# Editing a nanobody against an Arabidopsis Plus3 domain

The target is the Plus3 domain of zinc finger CCCH domain-containing protein 19 from Arabidopsis thaliana. The site spans strands, loops and helical segments, mixing hydrophobic side chains with polar and charged ones.

Target sequence: AVDMHNINLIYLRRSLVEDLLEDSTAFEEKVASAFVRLRISGNQKQDLYRLVQVVGTSKAPEPYKVGKKTTDYVLEILNLDKTEVISIDIISNQDFTEDECKRLKQSIKCGLINRLTVGDIQEKAIALQEVRV

Starting nanobody: QLQLVESGGGLVQPGGSLRLSCEASGFIFRLINMAWYRQAPGKQRELVAFISIFGDTDYADSVKGRFTISRDNAKNTVYLQMNSLRPEDTAIYYCAKDNGASPEEGADYWGKGTPVTVSS

The two are predicted to dock like this:
Amino acid sequence: AVDMHNINLIYLRRSLVEDLLEDSTAFEEKVASAFVRLRISGNQKQDLYRLVQVVGTSKAPEPYKVGKKTTDYVLEILNLDKTEVISIDIISNQDFTEDECKRLKQSIKCGLINRLTVGDIQEKAIALQEVRV
Amino acid sequence: QLQLVESGGGLVQPGGSLRLSCEASGFIFRLINMAWYRQAPGKQRELVAFISIFGDTDYADSVKGRFTISRDNAKNTVYLQMNSLRPEDTAIYYCAKDNGASPEEGADYWGKGTPVTVSS
Repeated sequence: AVDMHNINLIYLRRSLVEDLLEDSTAFEEKVASAFVRLRISGNQKQDLYRLVQVVGTSKAPEPYKVGKKTTDYVLEILNLDKTEVISIDIISNQDFTEDECKRLKQSIKCGLINRLTVGDIQEKAIALQEVRV
Repeated sequence: QLQLVESGGGLVQPGGSLRLSCEASGFIFRLINMAWYRQAPGKQRELVAFISIFGDTDYADSVKGRFTISRDNAKNTVYLQMNSLRPEDTAIYYCAKDNGASPEEGADYWGKGTPVTVSS
């Protein structure tokens, strides 16, 4: 089920994604299917963010800095019905909100995003918990 | 080497217009969020306009409706069209690479700035 607890188990802040870069051999496996938080359009009075799923990684045409690290990994994310490529430094380093989780749930209900099973969430949460610990 | 170079500033009368440009080099431009900040004498830098890699924009309330940010990924350039300029818009305008998802995290790379003076 999509709720705050279950999504939080598979949510990656920017700092955790940066930490995952240290093991480049497992990076894609660890970030795939997890969620990140992106700022979407809005005005200064309304910080609008969307939870988006990482669907893979690819390589930038050249290495770039993120924090103190250098990487050539970029994330492939599913932004509603469109796969897009983003650098790691544009994802949020803050917690998502309940409203953002509700919007994710609604997008899944409306068929814009594939359904997540409890098994999918549990499998990913276990993989991520190993890195966090 | 990473570089952000602003141009287009100058002296203009109230009600006038200016178009600022910022050419980026050394960045993978299509993958970075860009912003314009300004700093008036004796004040802190403030965000003026933001544009994401997706083309989404955001503006400070004081400039909304008068300023327009845009980007041209083929030219590695971000622009600020400033219309209906007022004396309070007088500042040094800085092009910046935004550090990601929120205004409170700020910019992590800055240009040298281009001065804009609005005076009769």

Every structure and outcome here is computed, and none rests on a binding measurement. Numbering runs sequentially along each chain and follows no antibody scheme. Each mutant is compared with the baseline, the best design so far, and its edits carry forward only if it becomes the new baseline.

## L to I at position 31

L31 in CDR1 rests on target V85, and its backbone hydrogen-bonds to target S87. What happens when it becomes isoleucine?

The mutant is a poorer predicted binder, with no reliable placement on the target. Branching nearer the backbone may fit less well here.

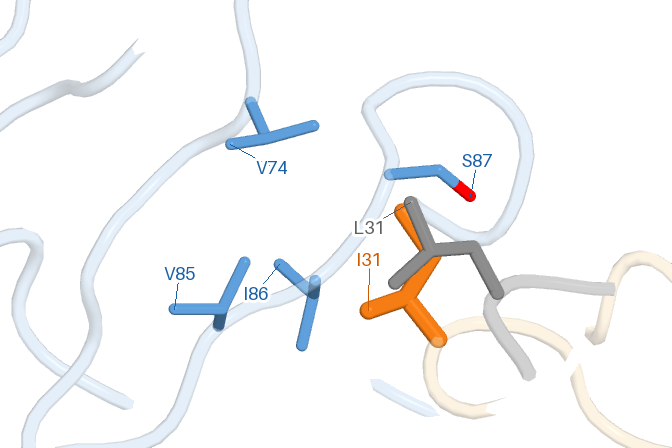
L to I at position 31, with the old side chain gray, the new one orange and target V74, V85, I86 and S87 blue. In every panel, a dashed line is a polar contact in that particular model; only those that persist from model to model count as bonds in the text.

## R to M at position 30

R30 in CDR1 only grazes target P61. How does uncharged methionine fare?

It underperforms in silico. The modelled complex is uncertain, and arginine's faint contact does not explain the loss.

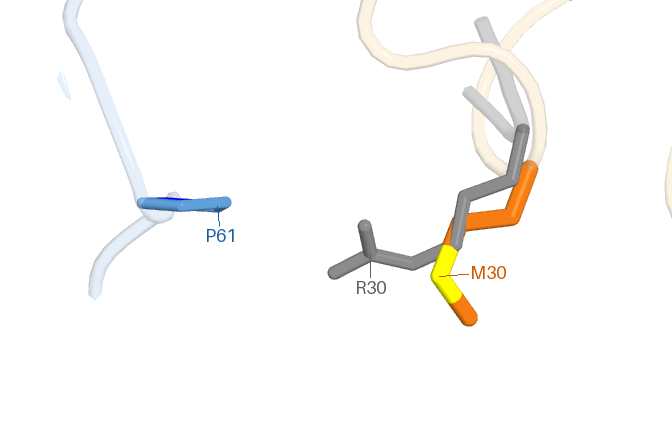
R to M at position 30, with target P61.

## L to D at position 31

What if L31, lying against target V85, becomes aspartate?

The edit is expected to hurt. No dependable binding arrangement emerges, but a charge is probably ill suited to valine's nonpolar surface.

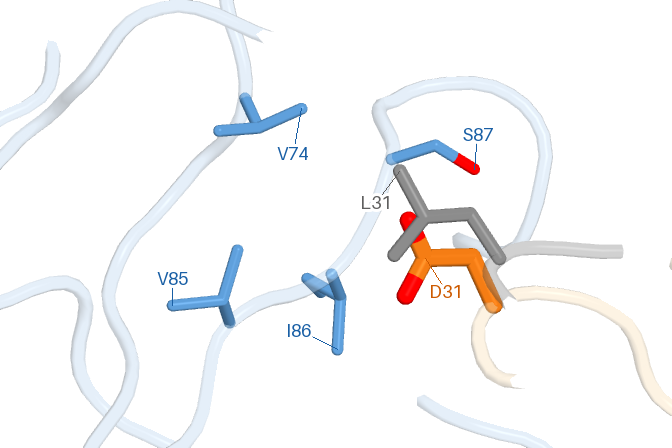
L to D at position 31, with target V74, V85, I86 and S87.

## I to K at position 28, L to T at 31, D to N at 56

In CDR1, I28 contacts target P61 and Y64, and L31 meets target V85. D56 in CDR2 brushes target I40. What do lysine, threonine and asparagine do in their places?

Together they are predicted to diminish binding, and the new contacts are unclear. Making hydrophobic positions polar is a plausible cause, though no single edit can be blamed.

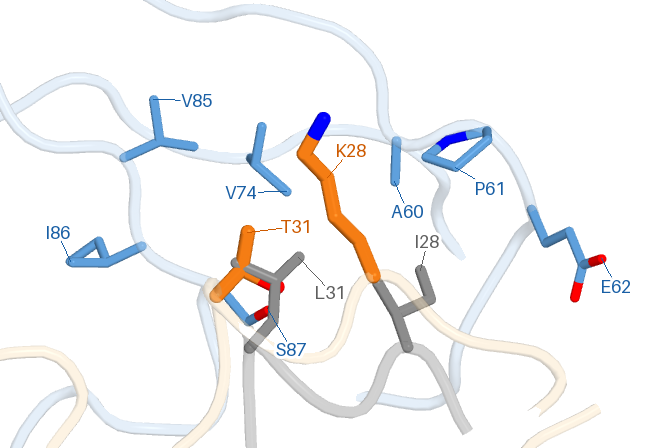
L to T at position 31 and I to K at 28, with target P61, E62, V85 and S87.

## F to N at position 54

F54 in CDR2 lies against target L38 and E84. How does asparagine compare?

The mutant is a far poorer predicted binder and cannot be placed with confidence. A small amide probably cannot replace the ring's hydrophobic contact with target L38.

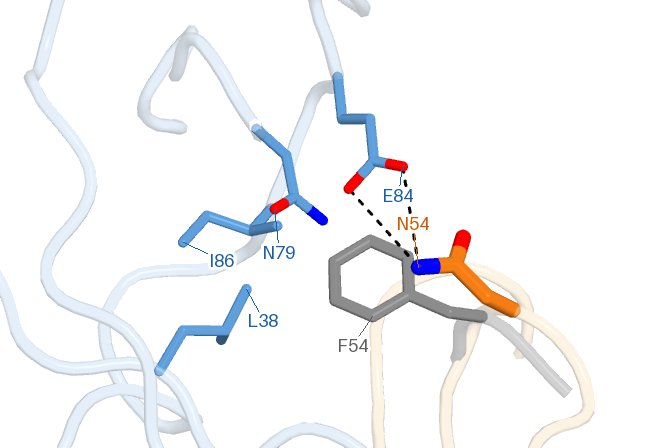
F to N at position 54, with target L38, N79, E84 and I86.

## I to H at position 28, E to Y at 104

I28 sits on target P61 and Y64, while E104 in CDR3 has no lasting partner. What follows when they become histidine and tyrosine?

The pair is predicted to be deleterious. With no trustworthy structure, the cause could lie at either position.

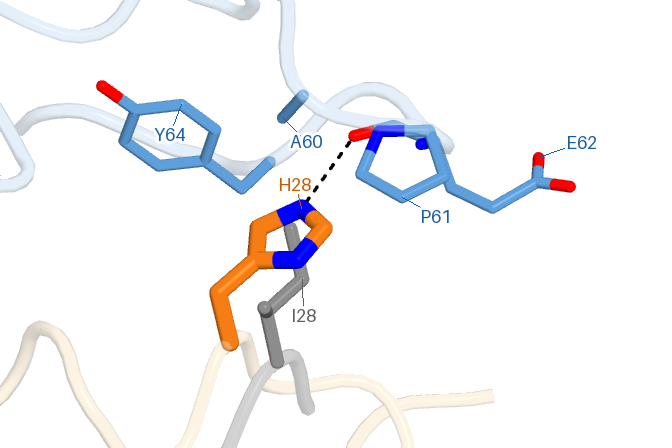
I to H at position 28, with target A60, P61, E62 and Y64.

## A to W at position 101, P to Q at 103

In CDR3, A101 lightly touches target Y49 and I90 to S92, and P103 skims target R39, D47 and Y49. What do tryptophan and glutamine bring?

They are predicted to be about neutral, so the baseline stays. W101 lies against target R39, Y49, I90 and I91 and forms hydrogen bonds, while Q103 grazes target Q44. Binder L31 loses target V85, which may offset the gains.

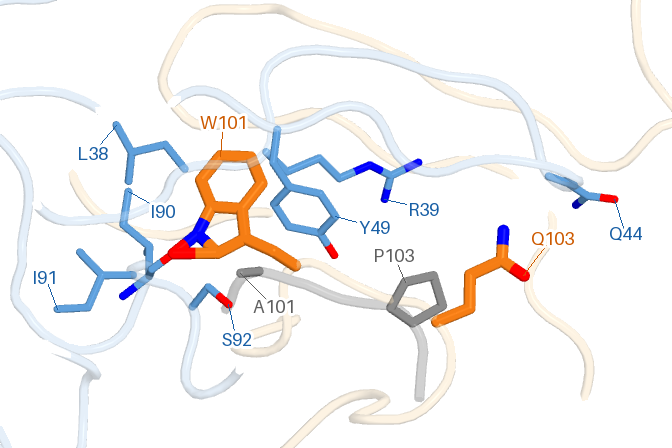
A to W at position 101 and P to Q at 103, with target R39, Q44, Y49 and I90.

## F to K at position 54, D to H at 56, D to Y at 58

In CDR2, F54 meets target L38 and E84, D56 brushes target I40, and D58 rests on the target's G42 to Q44 loop. How do lysine, histidine and tyrosine fare?

They underperform badly in silico, leaving no credible placement. Losing F54 may be enough to explain this, given the earlier asparagine mutant.

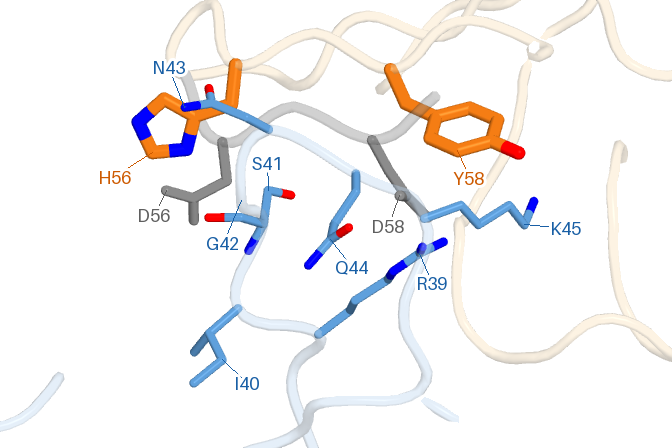
D to Y at position 58 and D to H at 56, with target R39 to K45.

## D to E at position 56, A to G at 101

D56 makes glancing contact with target I40, as A101 does with target Y49 and I90 to S92. What if the first lengthens and the second shrinks?

The mutant is a better predicted binder and becomes the baseline. E56 settles against target I40, the G101 backbone hydrogen-bonds to target Y49, and binder E105 gains hydrogen bonds to target S92 and N93. Either edit could be responsible.

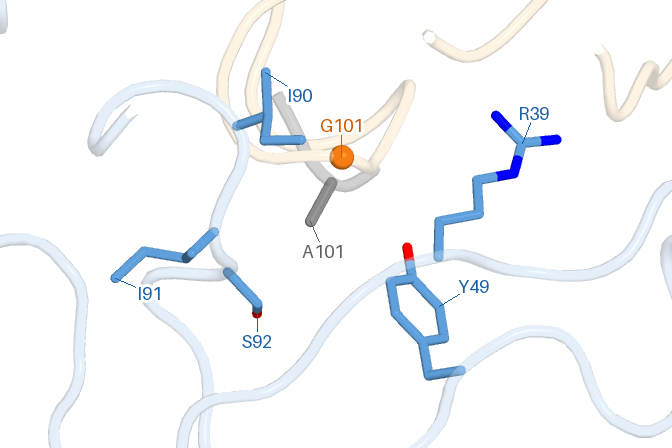
A to G at position 101, with target R39, Y49 and S92.

## F to W at position 50, E to D at 56, G to A at 101

F50 in CDR2 leans on target R39, E56 on target I40, and G101 bonds to target Y49. What happens when tryptophan enters and the previous edits are reversed?

The combination is predicted to boost binding and becomes the baseline. The nanobody shifts, laying W50 along target I40, S41 and G42. D56 has no steady partner, while A101 keeps the backbone bond and meets target S92.

Only W50 now differs from the start, so it accounts for the gain over that design. Its broader ring probably covers the target loop better.

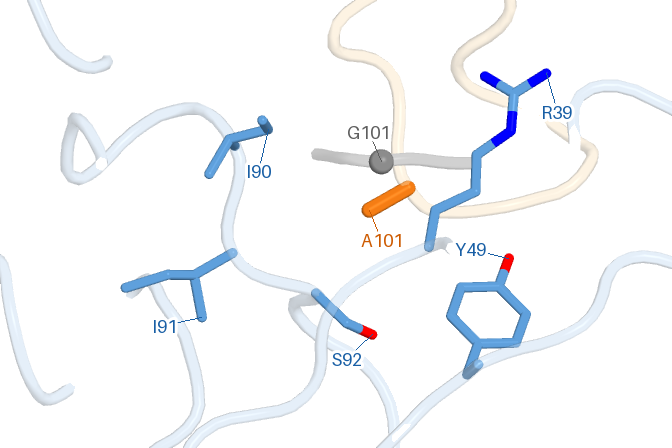
G to A at position 101, with target R39, Y49 and S92.

## W to L at position 50, E to Q at 105

W50 covers target I40 to G42, and E105 in CDR3 forms a salt bridge with target R14. What do leucine and glutamine do?

They are expected to hurt greatly, and the complex becomes uncertain. The lost ring, the lost charge pair or both could be the cause.

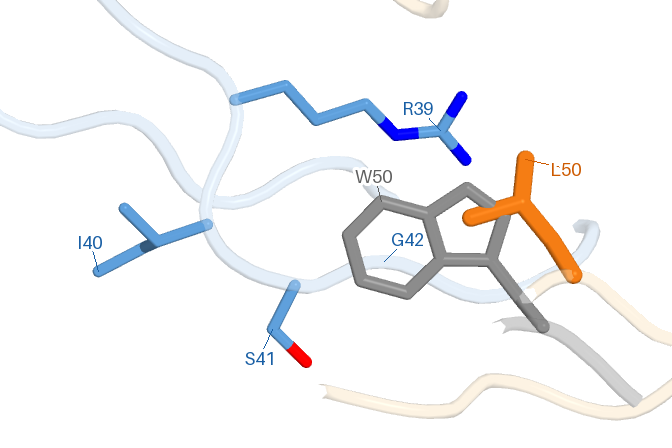
W to L at position 50, with target R39 to G42.

## S to D at position 102

S102 in CDR3 hardly reaches target Y49 and Q94. How does aspartate compare?

It is predicted to be beneficial and joins W50 in the baseline. D102 fits against target S92 and Q94, hydrogen-bonding to target S92 and the N93 backbone. A carboxylate probably suits this loop because it can accept bonds from hydroxyl and backbone NH groups at once.

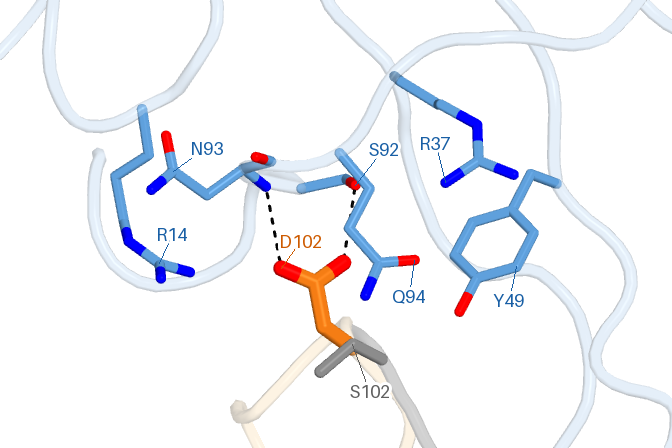
S to D at position 102, with target Y49, S92, N93 and Q94.

## L to I at position 31, P to W at 103

L31 now lies along target V85 to S87, and P103 skims target Y49 and Q94. What comes of isoleucine and tryptophan here?

The mutant is a much poorer predicted binder. I31 loses target I86, while W103 spreads over target R39 and G42 to Q44 and hydrogen-bonds to target Y49. Binder L47 and N99 lose target G42 and I90, respectively. Isoleucine is unfavorable alone in the starting design, so tryptophan's share is unclear.

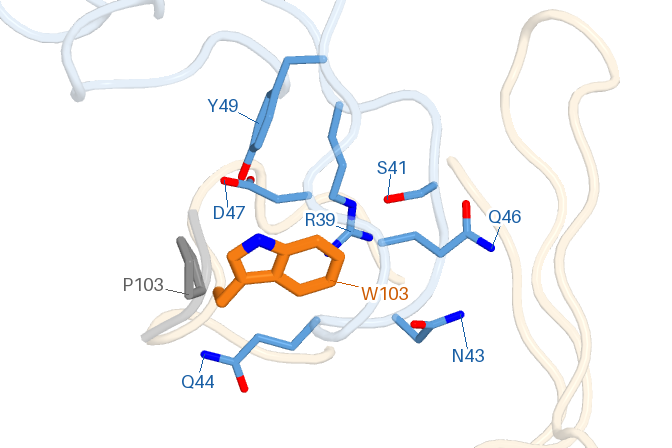
P to W at position 103, with target R39, N43, Q44 and Y49.

## F to N at position 54, alongside W50 and D102

F54 now contacts target I86 as well as L38 and E84. How does asparagine fare in this setting?

It underperforms in silico. N54 hydrogen-bonds to target E84 but loses target L38 and I86, suggesting that hydrophobic coverage is worth more than the new bond.

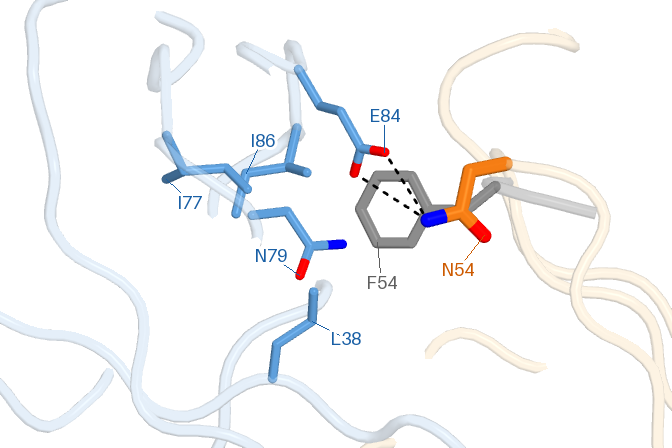
F to N at position 54, with target L38, E84 and I86.

## W to F at position 50, A to G at 101

W50 rests on target I40 to G42, while A101 bonds to target Y49 and touches target S92. What if both become smaller?

This is predicted to diminish binding sharply. F50 meets target R39 instead, and G101 keeps only the backbone bond. Losing tryptophan is the likelier cause, since G101 appears in an earlier improvement, but the edits are not separated here.

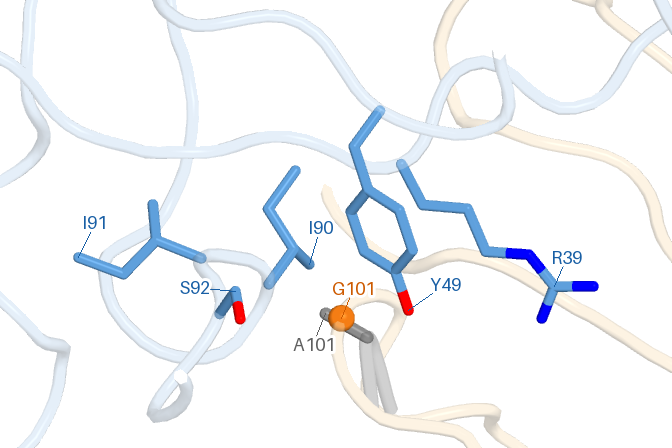
A to G at position 101, with target Y49, I90, I91 and S92.

## A to Y at position 101

What happens when A101, beside target Y49 and S92, grows to tyrosine?

The edit is predicted to be strongly deleterious. Y101 keeps the backbone bond but lies against target D47 and Y49 instead of S92. Binder L31, N33 and L47 lose contacts, so the ring may unseat the wider interface. Size alone is a doubtful explanation, as the earlier W101 mutant is about neutral.

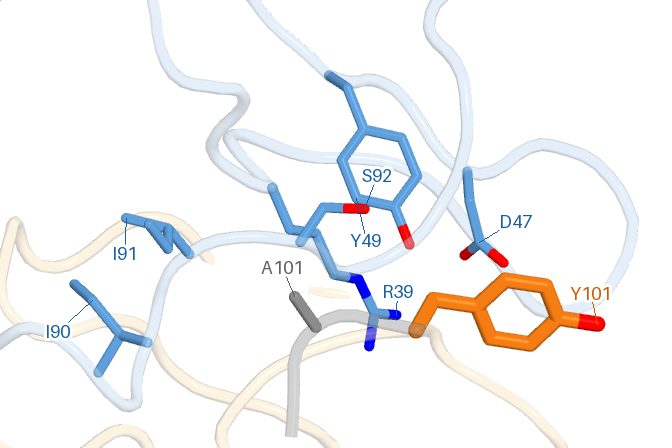
A to Y at position 101, with target D47, Y49 and S92.

## G to V at position 100

The backbone of G100 in CDR3 hydrogen-bonds to target R39. What does valine change?

It is predicted to be roughly neutral and is not kept. V100 loses that bond and only grazes target R39 and D89. New hydrogen bonds from binder D58 and Y59 to target Q44 and N43 may compensate.

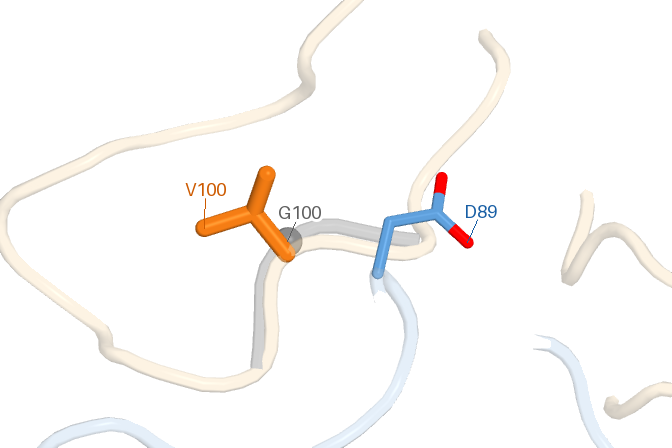
G to V at position 100, with target D89.

## I to K at position 28, D to S at 102, P to A at 103

I28 contacts target P61 and E62, D102 bonds to target S92 and N93, and P103 brushes target Y49 and Q94. How do lysine, serine and alanine fare?

They underperform in silico by a wide margin. K28 retains only target P61, the S102 backbone bonds to target R39, and A103 meets target Q44. Losing the aspartate's bonds probably contributes, though the other edits may too.

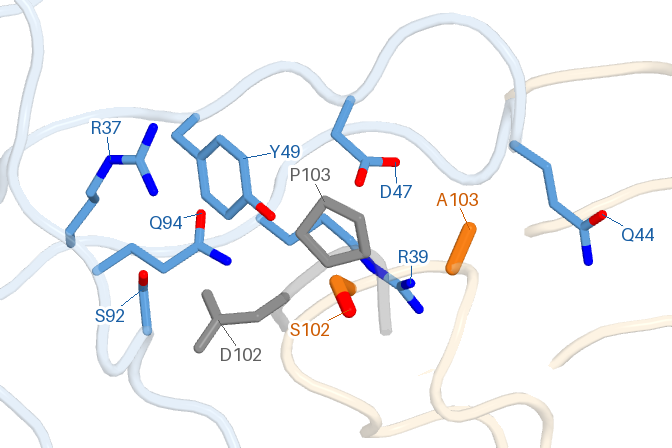
D to S at position 102 and P to A at 103, with target R39, Q44, S92 and Q94.

## The final design

The best design carries F to W at position 50 and S to D at position 102. It is a far better predicted binder than the start, with a confidently modelled interface.

Final sequence: QLQLVESGGGLVQPGGSLRLSCEASGFIFRLINMAWYRQAPGKQRELVAWISIFGDTDYADSVKGRFTISRDNAKNTVYLQMNSLRPEDTAIYYCAKDNGADPEEGADYWGKGTPVTVSS

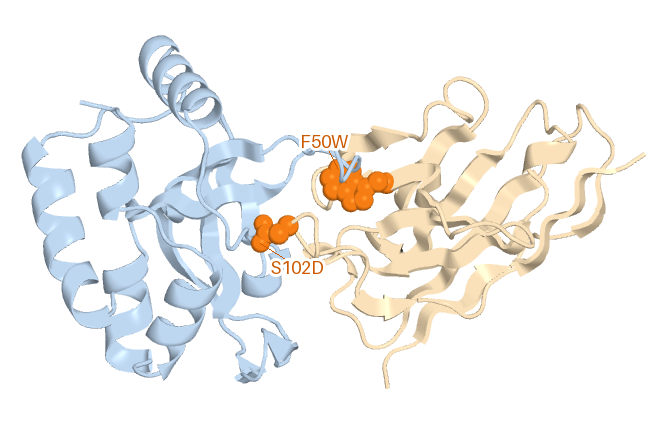
The final complex, with the target pale blue, the binder pale orange and side chains that differ from the start as orange spheres.

## What does this target want from a binder?

The predictions favor tryptophan at binder position 50 against the target's I40 to G42 loop, and aspartate at 102 to accept hydrogen bonds from target S92 and N93. They also favor hydrophobic cover for the target's strands: phenylalanine at 54 over target L38 and I86, and leucine at 31 along target V85 to S87.

In the final model, binder K97, D98 and E105 form salt bridges with target D89, R39 and R14, respectively, and binder I28 rests on target P61. No mutant tests these alone.

The predictions argue against polar replacements at 54, isoleucine or aspartate at 31, methionine at 30, and tyrosine at 101, where alanine fits. Extra contacts from large CDR3 rings bring no predicted gain in these mutants, and each comes with losses elsewhere, so an edit is best judged across the whole interface.